Variants of a nanobody against a DUF3887 domain-containing protein

The starting design is a 126-residue nanobody that lays its CDR3 loop along a strand of its target, a DUF3887 domain-containing protein from Alphaproteobacteria, and rests CDR2 against a helix. All structures and binding outcomes here come from computation, not experiment.

Target sequence: MENNFGKLGANQIEALQKAQPIVDAILKAQDDGDYDTFCSYFEGALKQNITKDDFHKNQQNIENSMGKVIKTHFVTSLKRAGLVGLVYKCKFSKSDDDFMVTITFNDNSDPLMATGIWIS

Starting design: EVQLVESGGGLVQPGGSLRLSCAASGFTFSSYYMSWVRQAPGKGLEWIGRIKNEEFTFYNPSLKSLVTISRDNSKNTLYLQMNSLRAEDTATYYCARDSAFMMWSASGGFEFLDYWGQGTTVTVSS

Predicted starting complex, target first:
Amino acid sequence: MENNFGKLGANQIEALQKAQPIVDAILKAQDDGDYDTFCSYFEGALKQNITKDDFHKNQQNIENSMGKVIKTHFVTSLKRAGLVGLVYKCKFSKSDDDFMVTITFNDNSDPLMATGIWIS
Amino acid sequence: EVQLVESGGGLVQPGGSLRLSCAASGFTFSSYYMSWVRQAPGKGLEWIGRIKNEEFTFYNPSLKSLVTISRDNSKNTLYLQMNSLRAEDTATYYCARDSAFMMWSASGGFEFLDYWGQGTTVTVSS
Repeated sequence: MENNFGKLGANQIEALQKAQPIVDAILKAQDDGDYDTFCSYFEGALKQNITKDDFHKNQQNIENSMGKVIKTHFVTSLKRAGLVGLVYKCKFSKSDDDFMVTITFNDNSDPLMATGIWIS
Repeated sequence: EVQLVESGGGLVQPGGSLRLSCAASGFTFSSYYMSWVRQAPGKGLEWIGRIKNEEFTFYNPSLKSLVTISRDNSKNTLYLQMNSLRAEDTATYYCARDSAFMMWSASGGFEFLDYWGQGTTVTVSS
């Protein structure tokens, strides 16, 4: 299906090409507990929703229970009003389970900015 | 079938307090984070916070001093305690099931809340 992904591009392939380096950087910053680098890829309101201390607390919880990201596999994209979600199947180093990682992007920002991340 | 039912809303004077409840059924309540979200009349959704347990409770920093989220897993019930209420706290308050192990969002944190209650309305007015 051919859909306009806003500033991410005309189709899913273009969206992935633009977003994948950002996705990789976000996941590495999360693994590293690097709050400042993590937030630099998100719209500036992120600090309104988390503190540095809460970020580090959650990172330690994830690392202790699931480990760090060792494999990512793109699954699909999601269109929402004003947003594009990219969905990945991920493996973490301390678990045999599959996890879903979703990262959403503002479809009208330049530079491209993430708006959220979920691990489920 | 997943069901979430909020209660405890109503009319309250400025400076008052209110405790909202959310009764959950149809899923293993203790296995999920739960979130509170509100929507003031004519405004967008505002995420209040999420809780797994006392250790892992996270709040919208702008609201952290005004609210306390708690839960009682033996009763499958989520709570929102609100104190020192102001007119700007007038809103419909929703509980929602939160399936994320981690969630951070610049836009208010509700893109992946999968089941929502009907909401309960709080009006702060003299």

Residues are numbered sequentially along each chain, not by an antibody scheme. In CDR3, Phe101 and Met102 form backbone hydrogen bonds with target Ile119, Trp104 with target Ile117, and Ala106 with target Thr115. The Trp104 side chain nestles among target residues including Phe38, Ile50 and Phe55, while binder Met103, Ser105, Glu111 and Phe112 gather around target Trp118. In CDR2, Phe56 and Phe58 cover the target helix between Asp54 and Asn61.

1. Q: What is the expected effect on binding of mutating the nanobody's serine 107 to aspartate?

A: Essentially none is expected. This CDR3 serine only grazes target Thr115, and aspartate only grazes target Asn49, so the position seems too peripheral for the charge to matter. The starting design is kept.

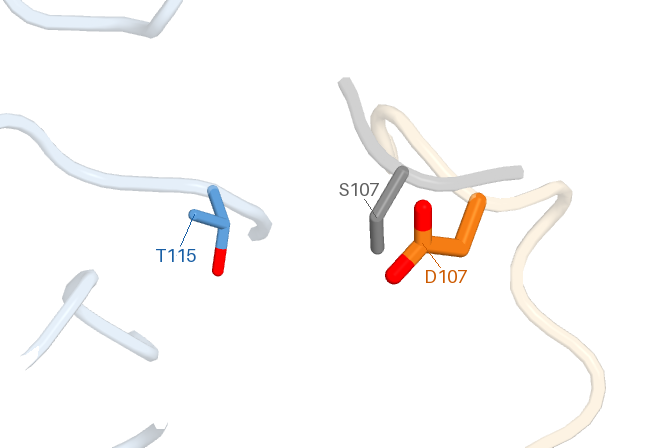
Serine 107 to aspartate beside target Thr115, with the old side chain gray, the new one orange and the target blue. Dashes in these pictures mark polar contacts in a single prediction; the discussion ignores those that don't recur across predictions.

2. Q: Are tyrosine 33 to phenylalanine and glutamate 55 to glycine likely to strengthen binding?

A: No, they are predicted to weaken it greatly, and both are dropped. Tyr33 in CDR1 brushes target Asn58, and the backbone of Glu55 in CDR2 hydrogen-bonds to target Lys57. The variant cannot be placed reliably on the target. Glycine may loosen CDR2, or the lost hydroxyl may matter; this round cannot separate the two.

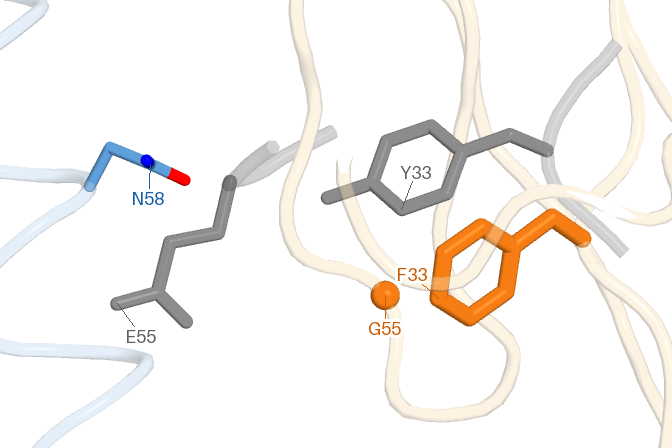
Tyrosine 33 to phenylalanine and glutamate 55 to glycine, with target Asn58.

3. Q: How do phenylalanine 58 to aspartate and alanine 100 to valine affect the bound state?

A: The modelled bound state is destabilised, so the starting design stays. Phe58 lies against target Asp54, Lys57 and Asn58, whereas Ala100 in CDR3 only skims the target strand. The variant's contacts are uncertain, but replacing a broad ring with a negative charge near target Asp54 is a plausible cost. Valine may also contribute.

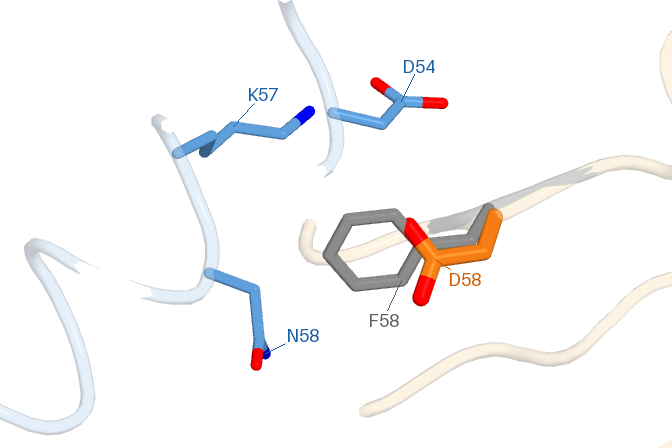
Phenylalanine 58 to aspartate, overlaid on the earlier design's pose, with target Asp54, Lys57 and Asn58.

4. Q: What should phenylalanine 112 to proline do to binding?

A: It is expected to diminish binding and is not kept. Phe112 in CDR3 leans on target Thr102 and Trp118, and the proline variant finds no dependable binding position. Proline removes the aromatic surface and restricts the backbone, either of which could account for the loss.

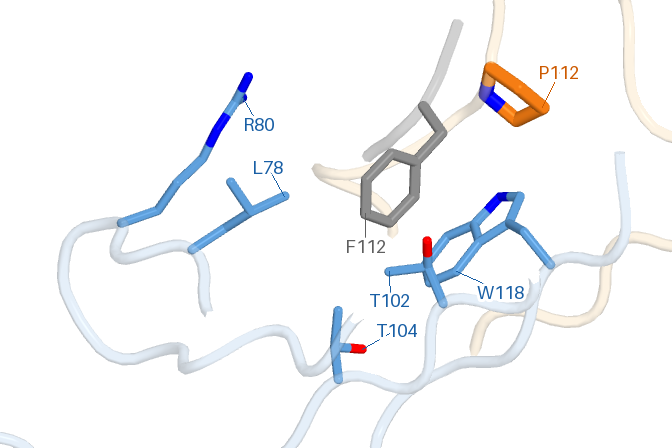
Phenylalanine 112 to proline, with target residues including Thr102 and Trp118.

5. Q: Is binding likely to be stronger with serine 107 to asparagine and phenylalanine 112 to tyrosine?

A: No, the pair is predicted to be about neutral, and the starting design remains. Asn107 stays peripheral, near target Leu83 and Thr115. Tyr112 keeps a ring against target Trp118, meets Met100 and Ser120, and hydrogen-bonds to Thr102. Binder Ala106 loses its hydrogen bond to target Asn49, which may offset any gain.

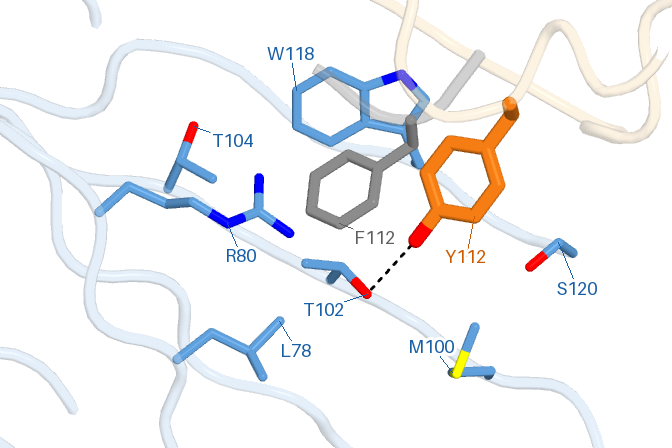
Phenylalanine 112 to tyrosine, with target residues including Met100, Thr102, Trp118 and Ser120.

6. Q: What impact do phenylalanine 56 to tyrosine and phenylalanine 101 to histidine have on the bound state?

A: It is predicted to be stabilised, and this becomes the best design so far. Tyr56 retains the contacts with target Lys57 and Asn61. His101 keeps the backbone bond and the contacts with target Phe99, Ile119 and Ser120, and also reaches Met66. Elsewhere, binder Lys52 gains a hydrogen bond to target Asn61, while binder Ser105 and Ala106 lose theirs to target Asn49. More polar rings may suit these partly polar surroundings, but neither mutation can be credited alone.

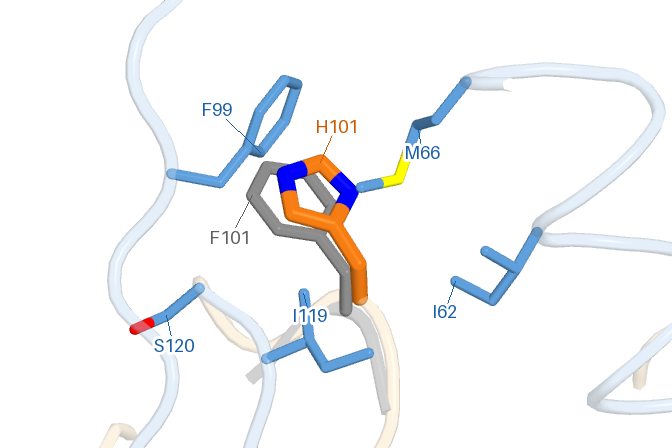
Phenylalanine 101 to histidine, with target Ile62, Met66, Phe99, Ile119 and Ser120.

7. Q: What effect on binding is expected from glutamate 111 to aspartate with phenylalanine 112 to tyrosine?

A: Little or none is expected, so the round 6 design stays. The shorter Asp111 gives up target Trp118 for a faint contact with Arg80. Tyr112 preserves the ring's contacts and again hydrogen-bonds to target Thr102. Tyrosine appears tolerated here, with no net benefit in either pairing.

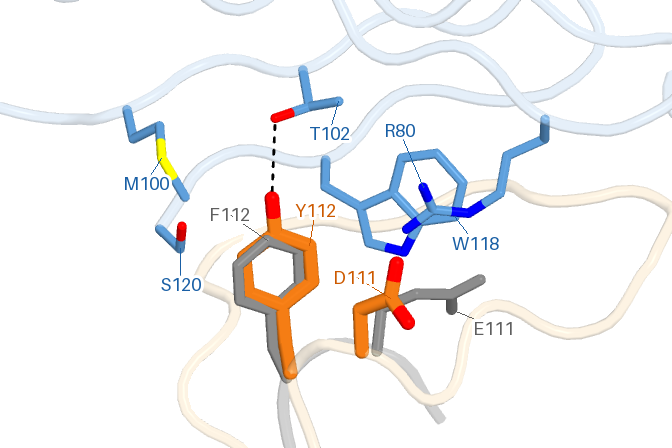
Glutamate 111 to aspartate and phenylalanine 112 to tyrosine, with target residues including Arg80, Thr102 and Trp118.

8. Q: Are lysine 52 to glutamine and serine 105 to tyrosine likely to tighten binding?

A: No, predicted binding is far weaker, and neither is kept. Lys52 in CDR2 hydrogen-bonds to target Asn61, and Ser105 in CDR3 sits against target Trp118. No trustworthy arrangement emerges for the variant. Tyrosine may be too bulky beside the strand, and glutamine may fail to replace lysine's bond.

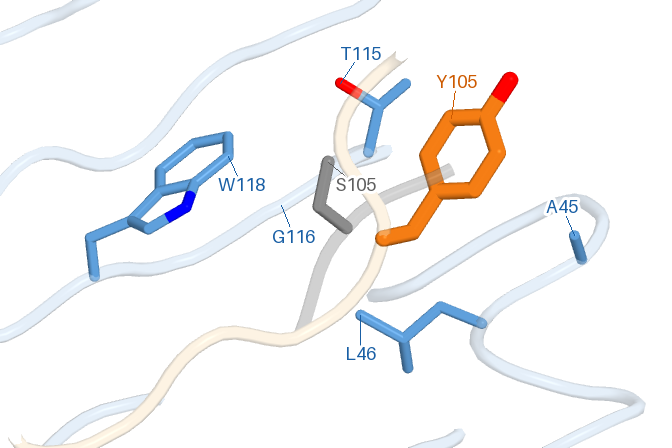
Serine 105 to tyrosine, with target Ala45, Leu46, Thr115, Gly116 and Trp118.

9. Q: How would you characterise the impact of tyrosine 33 to tryptophan on the bound state?

A: The computed bound state is stabilised, and Trp33 joins the best design so far. In the round 6 design, Tyr33 hydrogen-bonds to target Asn61, whereas tryptophan makes only glancing contact with it. The contacts do not explain this improvement.

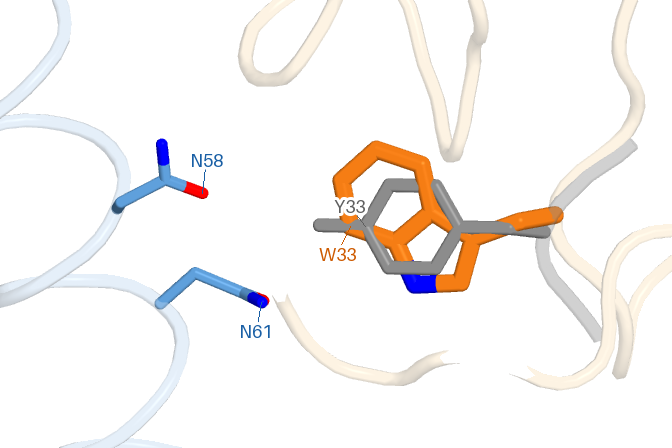
Tyrosine 33 to tryptophan, with target Asn58 and Asn61.

10. Q: What is the expected effect of phenylalanine 58 to isoleucine and serine 99 to threonine?

A: They are expected to diminish binding and are set aside. Ile58 still meets target Asp54 but no longer Lys57 or Asn58, while position 99 in CDR3 remains at the fringe of target Ser120. The binder's His101 backbone gains a hydrogen bond to target Asn58, but Lys52 loses its bond to target Asn61, and CDR3 loses contact with target Ile62 and Leu46. A branched side chain probably covers the helix less well than a flat ring, though threonine's share is unknown.

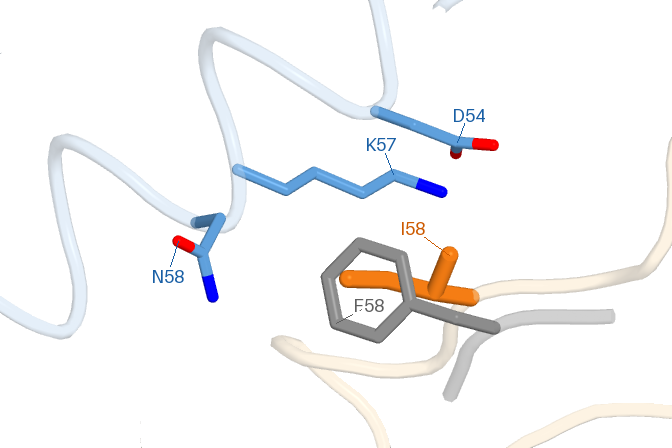
Phenylalanine 58 to isoleucine, with target Asp54, Lys57 and Asn58.

11. Q: Are phenylalanine 58 to valine and methionine 103 to glycine likely to strengthen binding?

A: No, a large weakening is predicted, and the round 9 design stands. Phe58 spans target Asp54, Lys57 and Asn58, and Met103 rests on target Trp118. The variant's placement is too uncertain to read, but shrinking both side chains plausibly removes support at helix and strand together.

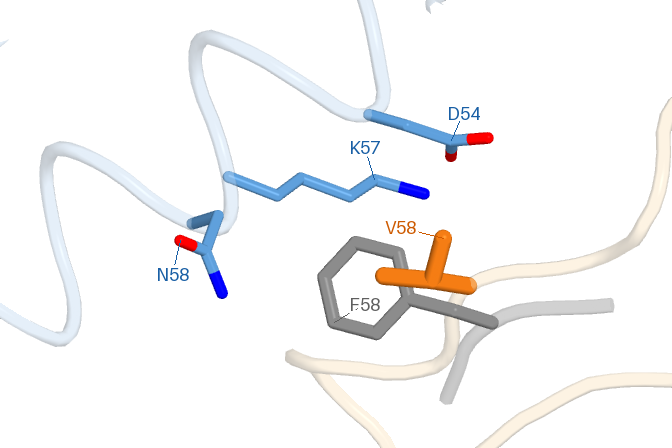
Phenylalanine 58 to valine, with target Asp54, Lys57 and Asn58.

12. Q: How does alanine 100 to leucine affect the bound state?

A: Its predicted stability is about unaltered, so alanine stays. Leucine exchanges slight contacts with target Ile119 and Ser120 for a fuller one with Trp118. However, binder Met102 loses target Asn58, Trp104 loses target Leu46, and Ala106 loses its backbone bond to target Thr115. Gains and losses may cancel.

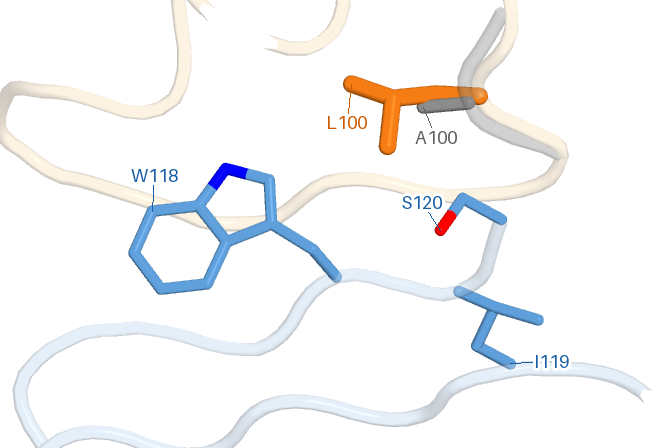
Alanine 100 to leucine, with target Trp118, Ile119 and Ser120.

13. Q: What should tryptophan 104 to serine and phenylalanine 112 to isoleucine do to binding?

A: They are expected to diminish it severely and are discarded. Trp104 fills a largely hydrophobic pocket that includes target Phe38, Leu46, Ile50 and Ile117, while Phe112 contacts target Trp118 and Ser120. The variant has no reliable fit. Serine would probably leave the pocket mostly empty, and losing the ring at 112 may add to the cost.

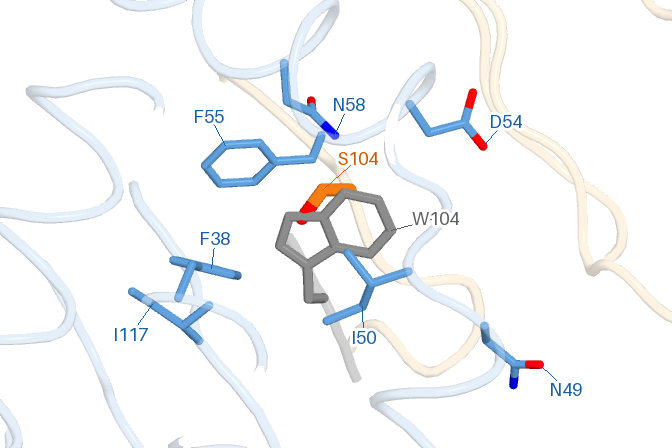
Tryptophan 104 to serine, overlaid on the earlier design's pose, with target residues including Phe38, Ile50, Phe55 and Ile117.

14. Q: Is stronger binding likely from histidine 101 to glycine with tryptophan 104 to tyrosine?

A: No, computed binding is much weaker, and the pair is not carried forward. His101 contacts target Met66 and Phe99, Trp104 occupies the pocket, and both bond to the target strand through their backbones. The new contacts cannot be assigned with confidence. Glycine removes a side chain and may loosen the strand pairing, while tyrosine offers a smaller ring; this round alone cannot apportion the loss.

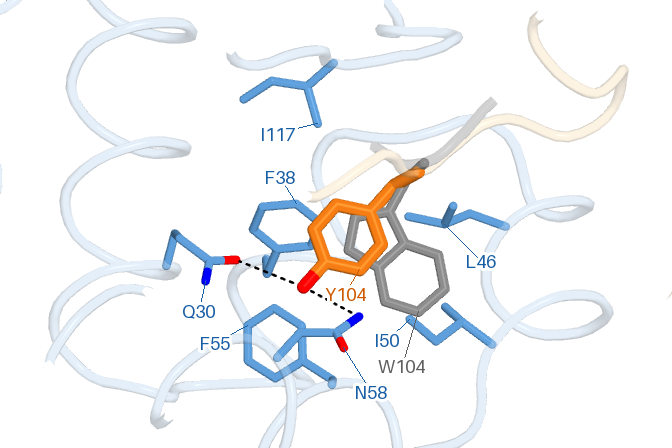
Tryptophan 104 to tyrosine, with target residues including Phe38, Leu46, Ile50 and Asn58.

15. Q: What impact do methionine 102 to leucine and tryptophan 104 to tyrosine have on the bound state?

A: It is predicted to be stabilised, and both mutations enter the best design so far. Leu102 retains target Asn58, Ile62 and Ile119 but releases Gln30 and Ile117. Tyr104 stays in the pocket, trades target Asp54 for Phe55, and adds a hydrogen bond to Asn58. Both backbone bonds survive. Tyrosine may suit a hydrophobic pocket with a polar neighbour, although its effect is not isolated from leucine's. Its presence here suggests that glycine 101 is the main liability in round 14.

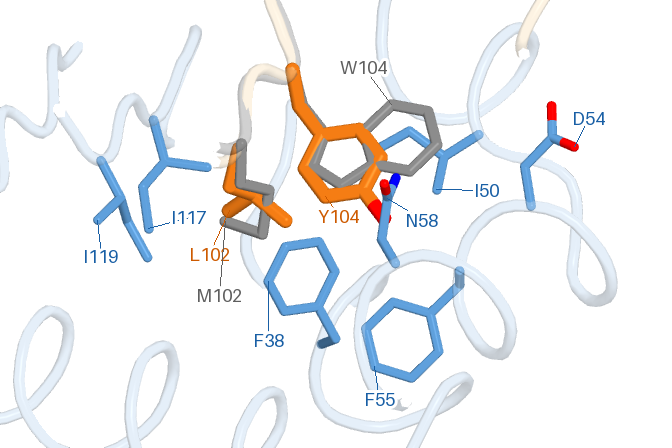
Methionine 102 to leucine and tryptophan 104 to tyrosine, with target residues including Phe38, Phe55, Asn58, Ile117 and Ile119.

16. Q: What is the expected effect of phenylalanine 58 to tyrosine on binding?

A: It is expected to diminish binding greatly, so phenylalanine stays. Tyr58 gains hydrogen bonding to target Asn58, including its backbone, but loses contact with Lys57. Elsewhere, binder Leu102 reaches target Gln30, and binder Glu111 loses a hydrogen bond to target Trp118. Accommodating the hydroxyl may shift the interface, though these changes hardly explain so large a drop.

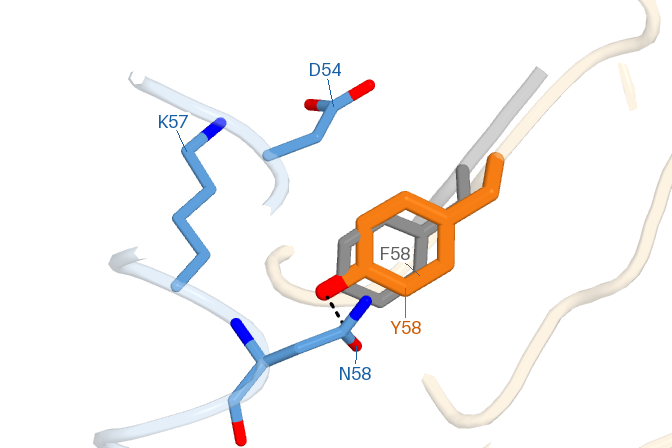
Phenylalanine 58 to tyrosine, with target Asp54, Lys57 and Asn58.

The best design overall comes from round 15 and differs from the start by Trp33, Tyr56, His101, Leu102 and Tyr104. Its predicted binding is far better than the start's, and its interface is modelled with moderate confidence.

Final design: EVQLVESGGGLVQPGGSLRLSCAASGFTFSSYWMSWVRQAPGKGLEWIGRIKNEEYTFYNPSLKSLVTISRDNSKNTLYLQMNSLRAEDTATYYCARDSAHLMYSASGGFEFLDYWGQGTTVTVSS

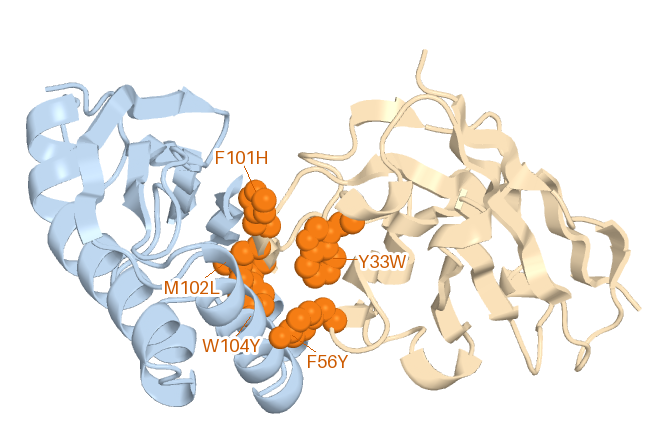
The final complex, with the target pale blue, the binder pale orange and the side chains that differ from the start as orange spheres.

The predictions favor a CDR3 that pairs through its backbone at 101, 102, 104 and 106 with the target strand from Thr115 to Ile119. They favor an aromatic ring at 104 in the pocket by target Phe38, best as tyrosine alongside leucine 102, and histidine at 101, tested together with tyrosine 56. Binder Met103, a small Ser105, Glu111 and phenylalanine or tyrosine at 112 surround target Trp118. Against the helix, phenylalanine is preferred at 58, where every variant with a replacement fares worse, while Lys52 bonds to target Asn61 and tryptophan does best at 33. Binder positions 100 and 107 show some tolerance but no gain.

The changes most clearly to avoid are tyrosine at 58 and proline at 112, each unfavorable alone. Glycine at 55, 101 or 103, serine at 104 and tyrosine at 105 are also suspect, though each appears only alongside another mutation. An added hydrogen bond does not by itself promise better predicted binding.